# Reshaping a minibinder for a Chloroflexota metallopeptidase

The starting design is a 64-residue minibinder that lies along a strand of its target, a metallopeptidase family protein from unclassified Chloroflexota. All structures here are predicted, and every outcome is computed from them rather than measured.

Target: MTLARSKPEFERLVAAALRGMPARFRRFLEKENVVVMVERRPSRAKLLSMGMNPDRETLFGLYEGVPRTQRLSNYNMALPDKITIYQEPLEDEYPGQAALKEQVRRTVLHEVAHFFGIDDDELDRMGWH

Starting design: MPRRRYWAKIFPRDGRLVAEVEDDRGREALVYADGDRARVEREDSKRAAEIAPAFLLNYLEALR

Folding the sequences together gives this model.
Amino acid sequence: MTLARSKPEFERLVAAALRGMPARFRRFLEKENVVVMVERRPSRAKLLSMGMNPDRETLFGLYEGVPRTQRLSNYNMALPDKITIYQEPLEDEYPGQAALKEQVRRTVLHEVAHFFGIDDDELDRMGWH
Amino acid sequence: MPRRRYWAKIFPRDGRLVAEVEDDRGREALVYADGDRARVEREDSKRAAEIAPAFLLNYLEALR
């Protein structure tokens, strides 16, 4: 563990990274009611539920979308899609503030890029790492 | 302390639920739901290809 910011400090960094995203991505998150959440770390139970080994593996980010057919069959109300950003794994890999802010931005972009039909190669060419 | 880090997504595409797992070197696996089974569409990382089916199938079970 190299750096331990308070959770509110990290949340402010995430907010700043989101403000730096292109406007079309920010509008998408608002239009589709995508919730961006911060957690200190993925729980062991969460990692196990994903088939991961909690002692050797973790997550930077996780996007959980609900299929349209499941939303319609259960309720008229749609549950929001959720992006979770995991503080400790990111800080462990990117201890510098500038690098961490950039990696948070990349994490959110990577999680939503599929809605725009943008693959990782295209993101790299656009300079959105 | 974990040493391997991933990004993970689960989302609907073309009427199917899809799971994508990407490691910290940009190598990924993509799987889609086919009934009660997960079918691998892309496998650039062997470990991601082991995680993504379990992720997808456990997610499907939780939705029931």
């Amino acid at each position: 563990m190299t750096l331990a910011r308070s959770k509110p400090e990290f949340e402010r960094l995430v907010a700043a990274a989101l403000r730096g995203m292109p406007a079309r991505f920010r509008r998408f998150l608002e239009k589709e009611n995508v919730v961006v959440m911060v957690e200190r770390r993925p729980s062991r139970a969460k990692l196990l539920s994903m088939g991961m080994n909690p002692d050797r593996e973790t997550l930077f980010g996780l996007y959980e979308g609900v299929p349209r057919t499941q939303r319609l069959s259960n309720y008229n109300m749609a549950l929001p899609d959720k992006i979770t950003i995991y503080q400790e794994p990111l800080e462990d890999e990117y201890p510098g503030q500038a690098a961490l802010k950039e990696q948070v931005r990349r994490t959110v972009l990577h999680e939503v890029a599929h809605f725009f039909g943008i693959d990782d190669d295209e993101l790299d060419r656009m300079g959105w790492h | 302390m974990p040493r391997r880090r991933y990004w993970a997504k689960i989302f609907p595409r073309d009427g199917r639920l899809v799971a994508e797992v990407e490691d910290d070197r940009g190598r990924e696996a993509l799987v889609y739901a086919d009934g009660d089974r997960a079918r691998v569409e892309r496998e650039d990382s062997k470990r991601a290809a082991e995680i993504a089916p379990a992720f997808l199938l456990n997610y499907l079970e939780a939705l029931r």

The binder's first strand, from Arg4 to Ile10, forms backbone hydrogen bonds with the target between Arg56 and Gly65. Binder Trp7 and Lys9 reach the target helix carrying Thr107, His110 and Glu111, while the binder's helix covers target Met50, Met52 and Leu62.

Each design is compared with the parent, the best design so far. Residues belong to the binder unless identified as the target's.

## 1. R5F + F11G + I51R

Arg5 forms a salt bridge with target Glu93, Phe11 rests on target His114, and Ile51 meets target Met52. The design ranks far worse, and no reliable binding pose emerges. Losing a charge pair and two nonpolar contacts could explain this, but the swaps cannot be separated.

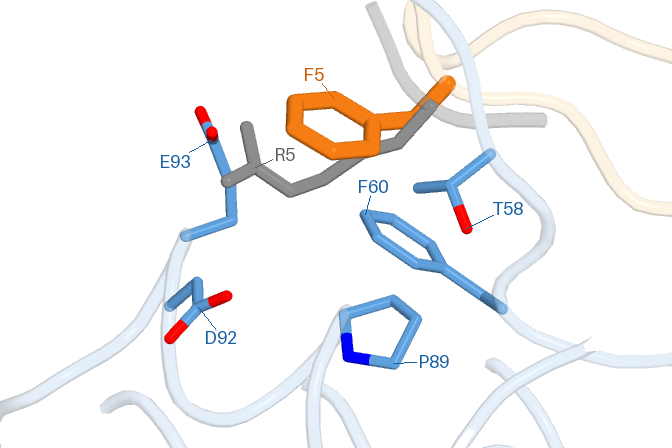
R5F beside target Phe60 and Glu93, with the old side chain gray, the new one orange and target residues blue. These views use one predicted model apiece and draw its polar contacts as dashes; the text counts only contacts that most of the models share.

## 2. I10S + E22N + A54R

Ile10 lies against target Glu64, Glu22 on the second strand sits near the like charge of target Asp120, and helical Ala54 grazes target Met50. Together the swaps are predicted to be deleterious. Ser10 keeps the strand pairing but loses the packing, which may outweigh Asn22 removing a repulsion and Arg54 settling against target Met50.

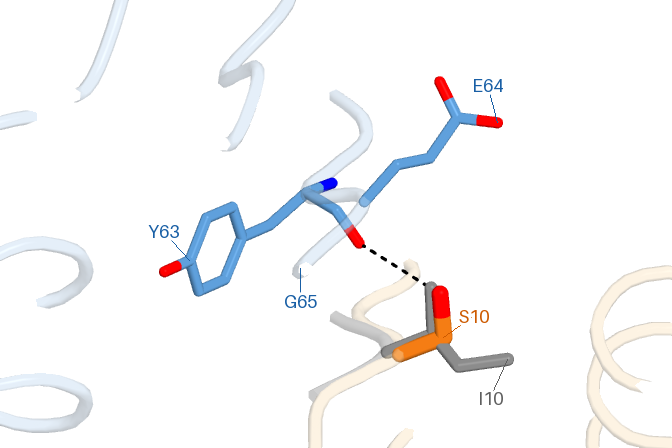
I10S with target Tyr63, Glu64 and Gly65.

## 3. R5K

Arg5 lies across target Thr58 and Phe60 and pairs with target Glu93. Lysine ranks better, and this design becomes the parent. Lys5 keeps those contacts and also packs against target Pro89 and Glu93, while Arg3 gains contact with target Asp55 and Glu57. The slimmer cation probably fits this acidic edge more closely.

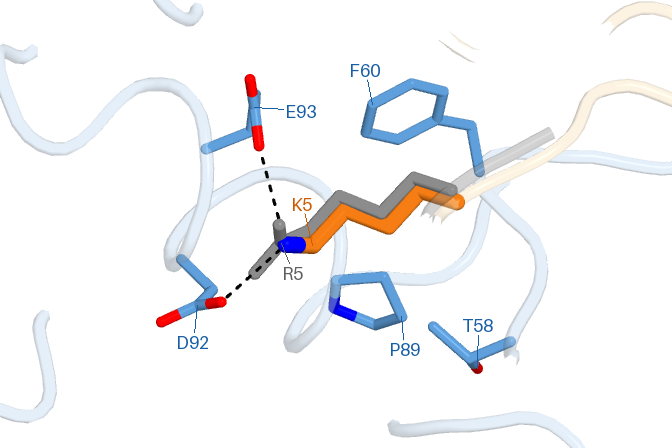
R5K among target Thr58, Phe60, Pro89, Asp92 and Glu93.

## 4. P2R + K9S + F11G

Pro2, in the opening loop, has no lasting partner, Lys9 bridges to target Glu111, and Phe11 only brushes target Tyr63 and Gly65. The combination is predicted to be neutral, so the parent stays. Arg2 pairs with target Glu93, and Ser9 loses its salt bridge but still hydrogen-bonds to target His114. Gains and losses may cancel, or each may be small.

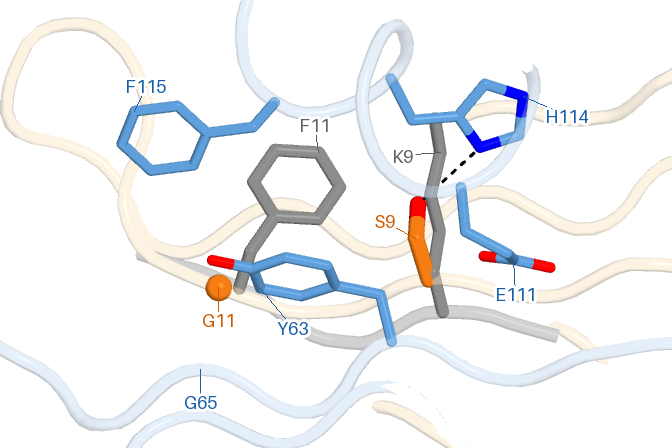
K9S + F11G near target Tyr63, Glu111 and His114.

## 5. A8I + L17F + L63N

Ala8 pairs through its backbone with target Gly61 and Tyr63, while Leu17 and Leu63 both touch target Pro67. This design ranks worse. Ile8 adds packing against target Leu59 and Leu62, Phe17 spreads onto target Gly65 and Val66, and Asn63 still meets the proline. Crowding, or a polar amide on a nonpolar patch, may be responsible.

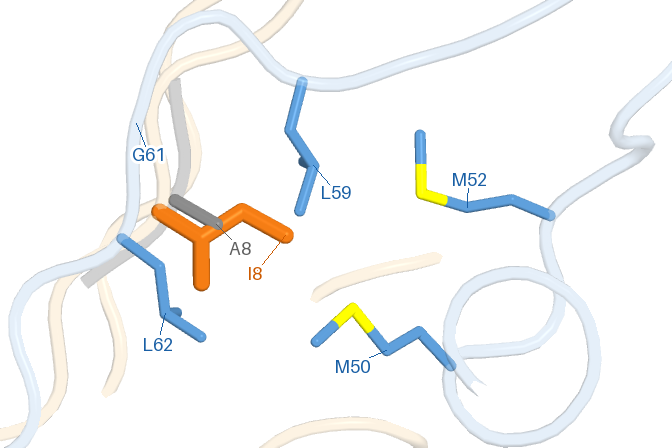
A8I facing target Leu59, Gly61 and Leu62.

## 6. P2R

Pro2, which holds no stable contact, is now replaced alone. The ranking is essentially unchanged, and the swap is not kept. Arg2 gains a salt bridge with target Glu93 and a hydrogen bond to the backbone of target Asp92. Such contacts may be worth little at a flexible chain end.

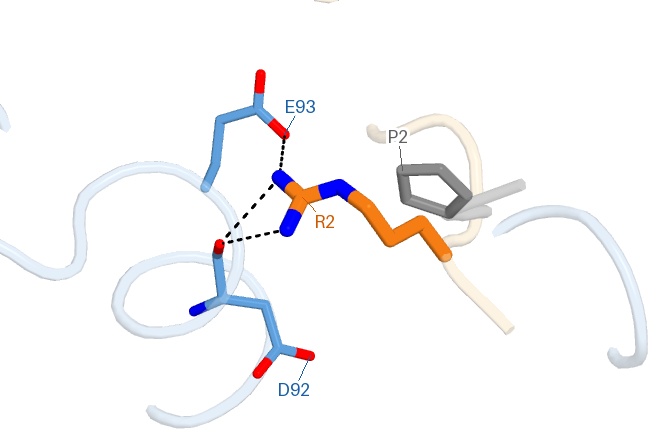
P2R with target Asp92 and Glu93.

## 7. R3T + R4S + Y6I

Arg3 runs along target Pro54 to Thr58, and Arg4 begins the strand pairing. Tyr6 packs against target Met52 and Glu57 and hydrogen-bonds to the latter. The prediction is strongly deleterious. The pairing survives, but Thr3 loses target Pro54 and Asp55, and Ile6 trades target Glu57 for Leu59. Backbone bonds alone seem insufficient here.

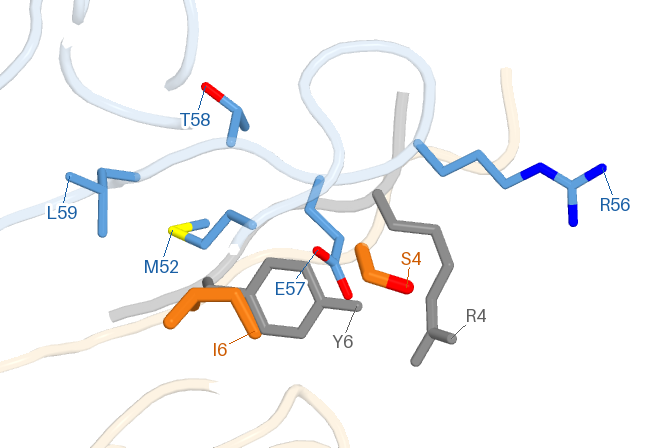
Y6I + R4S near target Met52, Arg56, Glu57 and Leu59.

## 8. K5R + Y6F + I51R

Lys5 touches target Pro89, the Tyr6 hydroxyl bonds to target Glu57, and Ile51 covers target Met52. The result ranks worse than the parent. Arg51 and Arg4 gain salt bridges with target Glu57, but the hydroxyl bond and proline contact disappear. Undoing R5K probably contributes, so the hydroxyl's own worth remains uncertain.

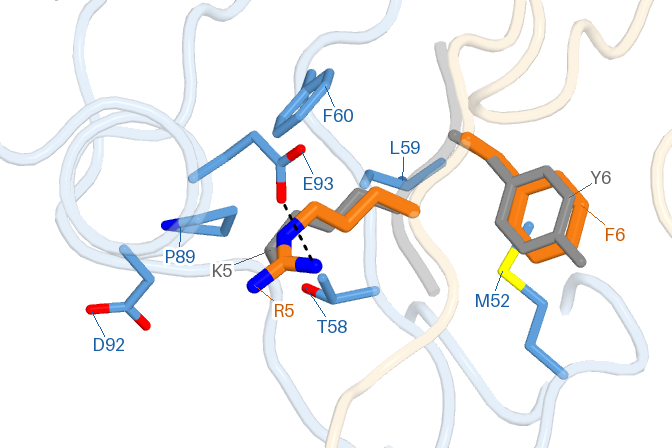
Y6F + K5R with target Met52, Phe60, Pro89 and Glu93.

## 9. Y6I + R47Y + F55L

Tyr6 and helical Arg47 both engage target Glu57, and Phe55 spans target Met50 and Leu62. This set ranks far worse. Ile6 leaves the glutamate, Tyr47 offers it a hydrogen bond in place of a salt bridge, and Leu55 misses target Leu62. Ile51 also loses target Met52, suggesting that both polar and nonpolar anchors loosen.

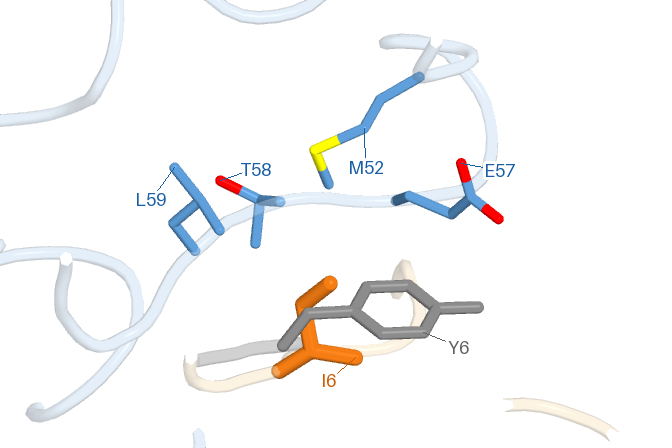
Y6I beside target Met52, Glu57 and Leu59.

## 10. I10A + L17M + F55M

In the parent, Ile10 contributes backbone bonds, Leu17 touches target Pro67, and Phe55 touches target Met50 and Leu62. The predicted effect is neutral, and the parent is retained. Ala10 preserves the pairing, Met17 keeps the proline, and Met55 keeps only target Met50. New contacts elsewhere, including an Asn58 hydrogen bond to target Ser49, may compensate.

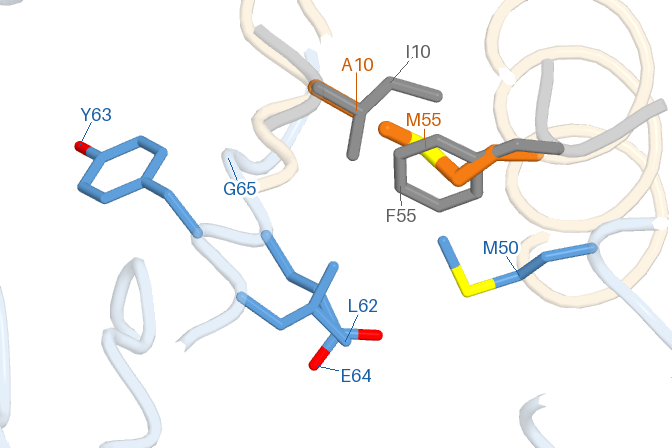
I10A + F55M with target Met50, Leu62 and Glu64.

## 11. R4K + Y6Q + L17M

Arg4 pairs with target Arg56 and Thr58, Tyr6 sits on target Met52 and Glu57, and Leu17 meets target Pro67. These swaps are predicted to be strongly deleterious. The binder shifts, though Lys4 and Met17 keep their predecessors' contacts. Gln6 still hydrogen-bonds to target Glu57 but no longer packs against it, hinting that the ring matters.

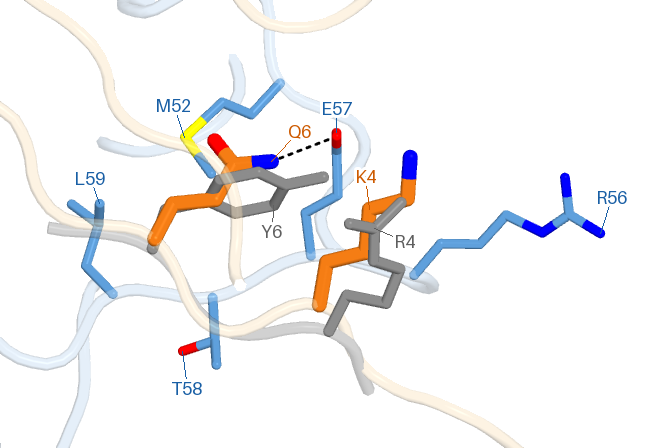
Y6Q + R4K near target Met52, Arg56 and Glu57.

## 12. E20Q + F55H + L63F

Glu20 skims target His114, Phe55 covers target Met50 and Leu62, and Leu63 rests on target Pro67. The design ranks far worse and cannot be placed on the target with confidence. A polar histidine may suit the greasy patch poorly, although the other swaps could also contribute.

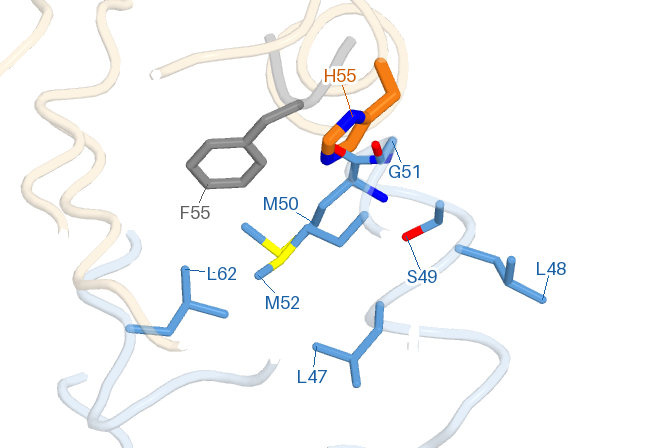
F55H laid onto the parent's pose, near target Met50, Met52 and Leu62.

## 13. N58V

From the helix, Asn58 hydrogen-bonds to the backbone of target Ser49. This single swap is predicted to be strongly deleterious. Val58 finds no stable partner, the binder moves, and Lys5 loses its packing against target Pro89 and Glu93. The amide probably helps position the helix through a bond that valine's side chain cannot make.

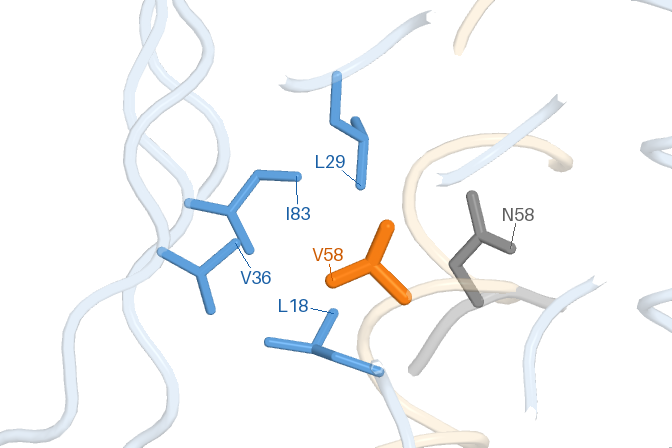
N58V, with the parent laid onto the new pose, near target Leu18, Leu29, Val36 and Ile83.

## 14. A8I

Ala8 sits mid-strand, bonded to target Gly61 and Tyr63. On its own, isoleucine ranks worse, so it could account for design 5. It again keeps the pairing and adds contact with target Leu59 and Leu62. The contacts do not explain the drop, though a branched side chain may crowd this spot.

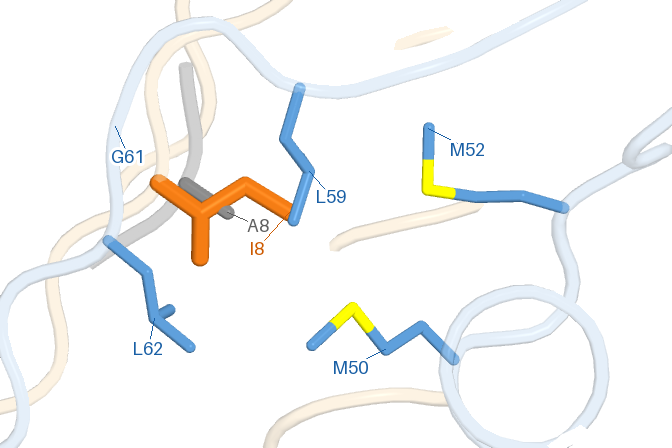
A8I among target Met50, Met52, Leu59 and Leu62.

## 15. Y6D

Tyr6 lays its ring against target Met52 and bonds to target Glu57. Aspartate ranks far worse, leaving no dependable pose. It removes the ring and would put a negative charge beside the glutamate, both likely penalties.

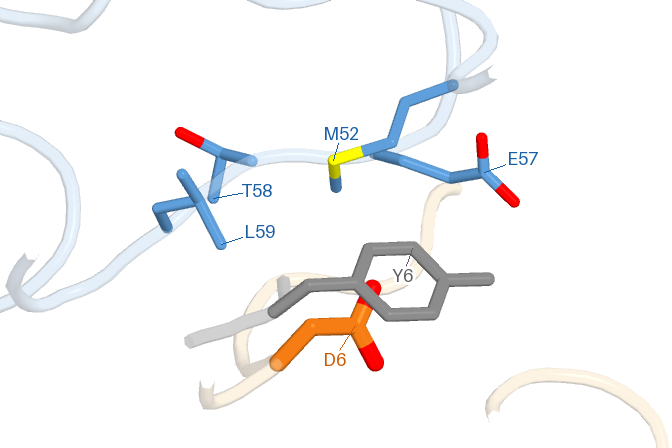
Y6D beside target Met52 and Glu57.

## 16. M1S + R3K + D24E

Met1 has no persistent contact, Arg3 follows target Pro54 to Thr58, and loop residue Asp24 touches target Phe60. The trio is predicted to be beneficial and is carried forward. Ser1 stays free, Lys3 keeps the same partners, and Glu24 retains the phenylalanine while approaching the like charge of target Glu93. These contacts offer no clear explanation, and no single swap can take the credit.

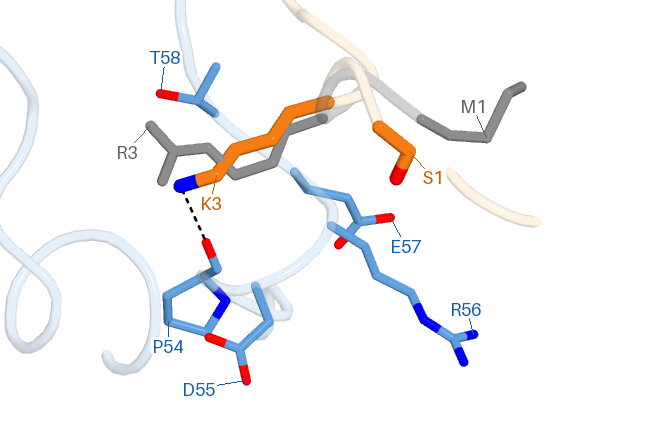
R3K + M1S along target Pro54 to Thr58.

## What this target wants from a binder

Design 16 is the best overall. It carries M1S + R3K + R5K + D24E, ranks better than the start and has a confidently predicted interface.

Final design: SPKRKYWAKIFPRDGRLVAEVEDERGREALVYADGDRARVEREDSKRAAEIAPAFLLNYLEALR

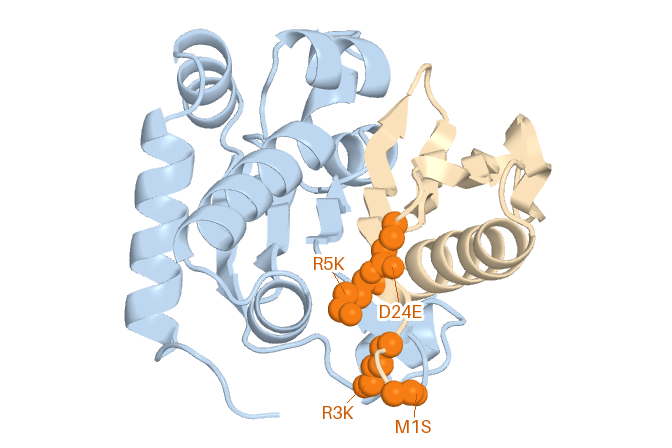
The final complex, with the target pale blue, the binder pale orange and side chains that differ from the start as orange spheres.

The predictions favor a strand paired to the target through binder positions 4, 6, 8 and 10. They prefer lysine to arginine at 5, facing target Asp92 and Glu93, and alanine to isoleucine at 8. At 6 they favor tyrosine, with a ring for target Met52 and a hydroxyl for target Glu57. Every design replacing it ranks worse, although only aspartate is tested alone.

On the helix, they favor Asn58 for its bond to the backbone of target Ser49. Combined swaps suggest, less firmly, keeping Arg47 and nonpolar side chains at 51 and 55. Trp7 contacts target Phe60 and Thr107 but is never varied, while positions 2, 9, 11 and 17 tolerate some change.

The predictions argue against an acid at 6, branched bulk at 8 and losing the hydrogen bond at 58. Extra contacts alone are no guarantee of better predicted binding.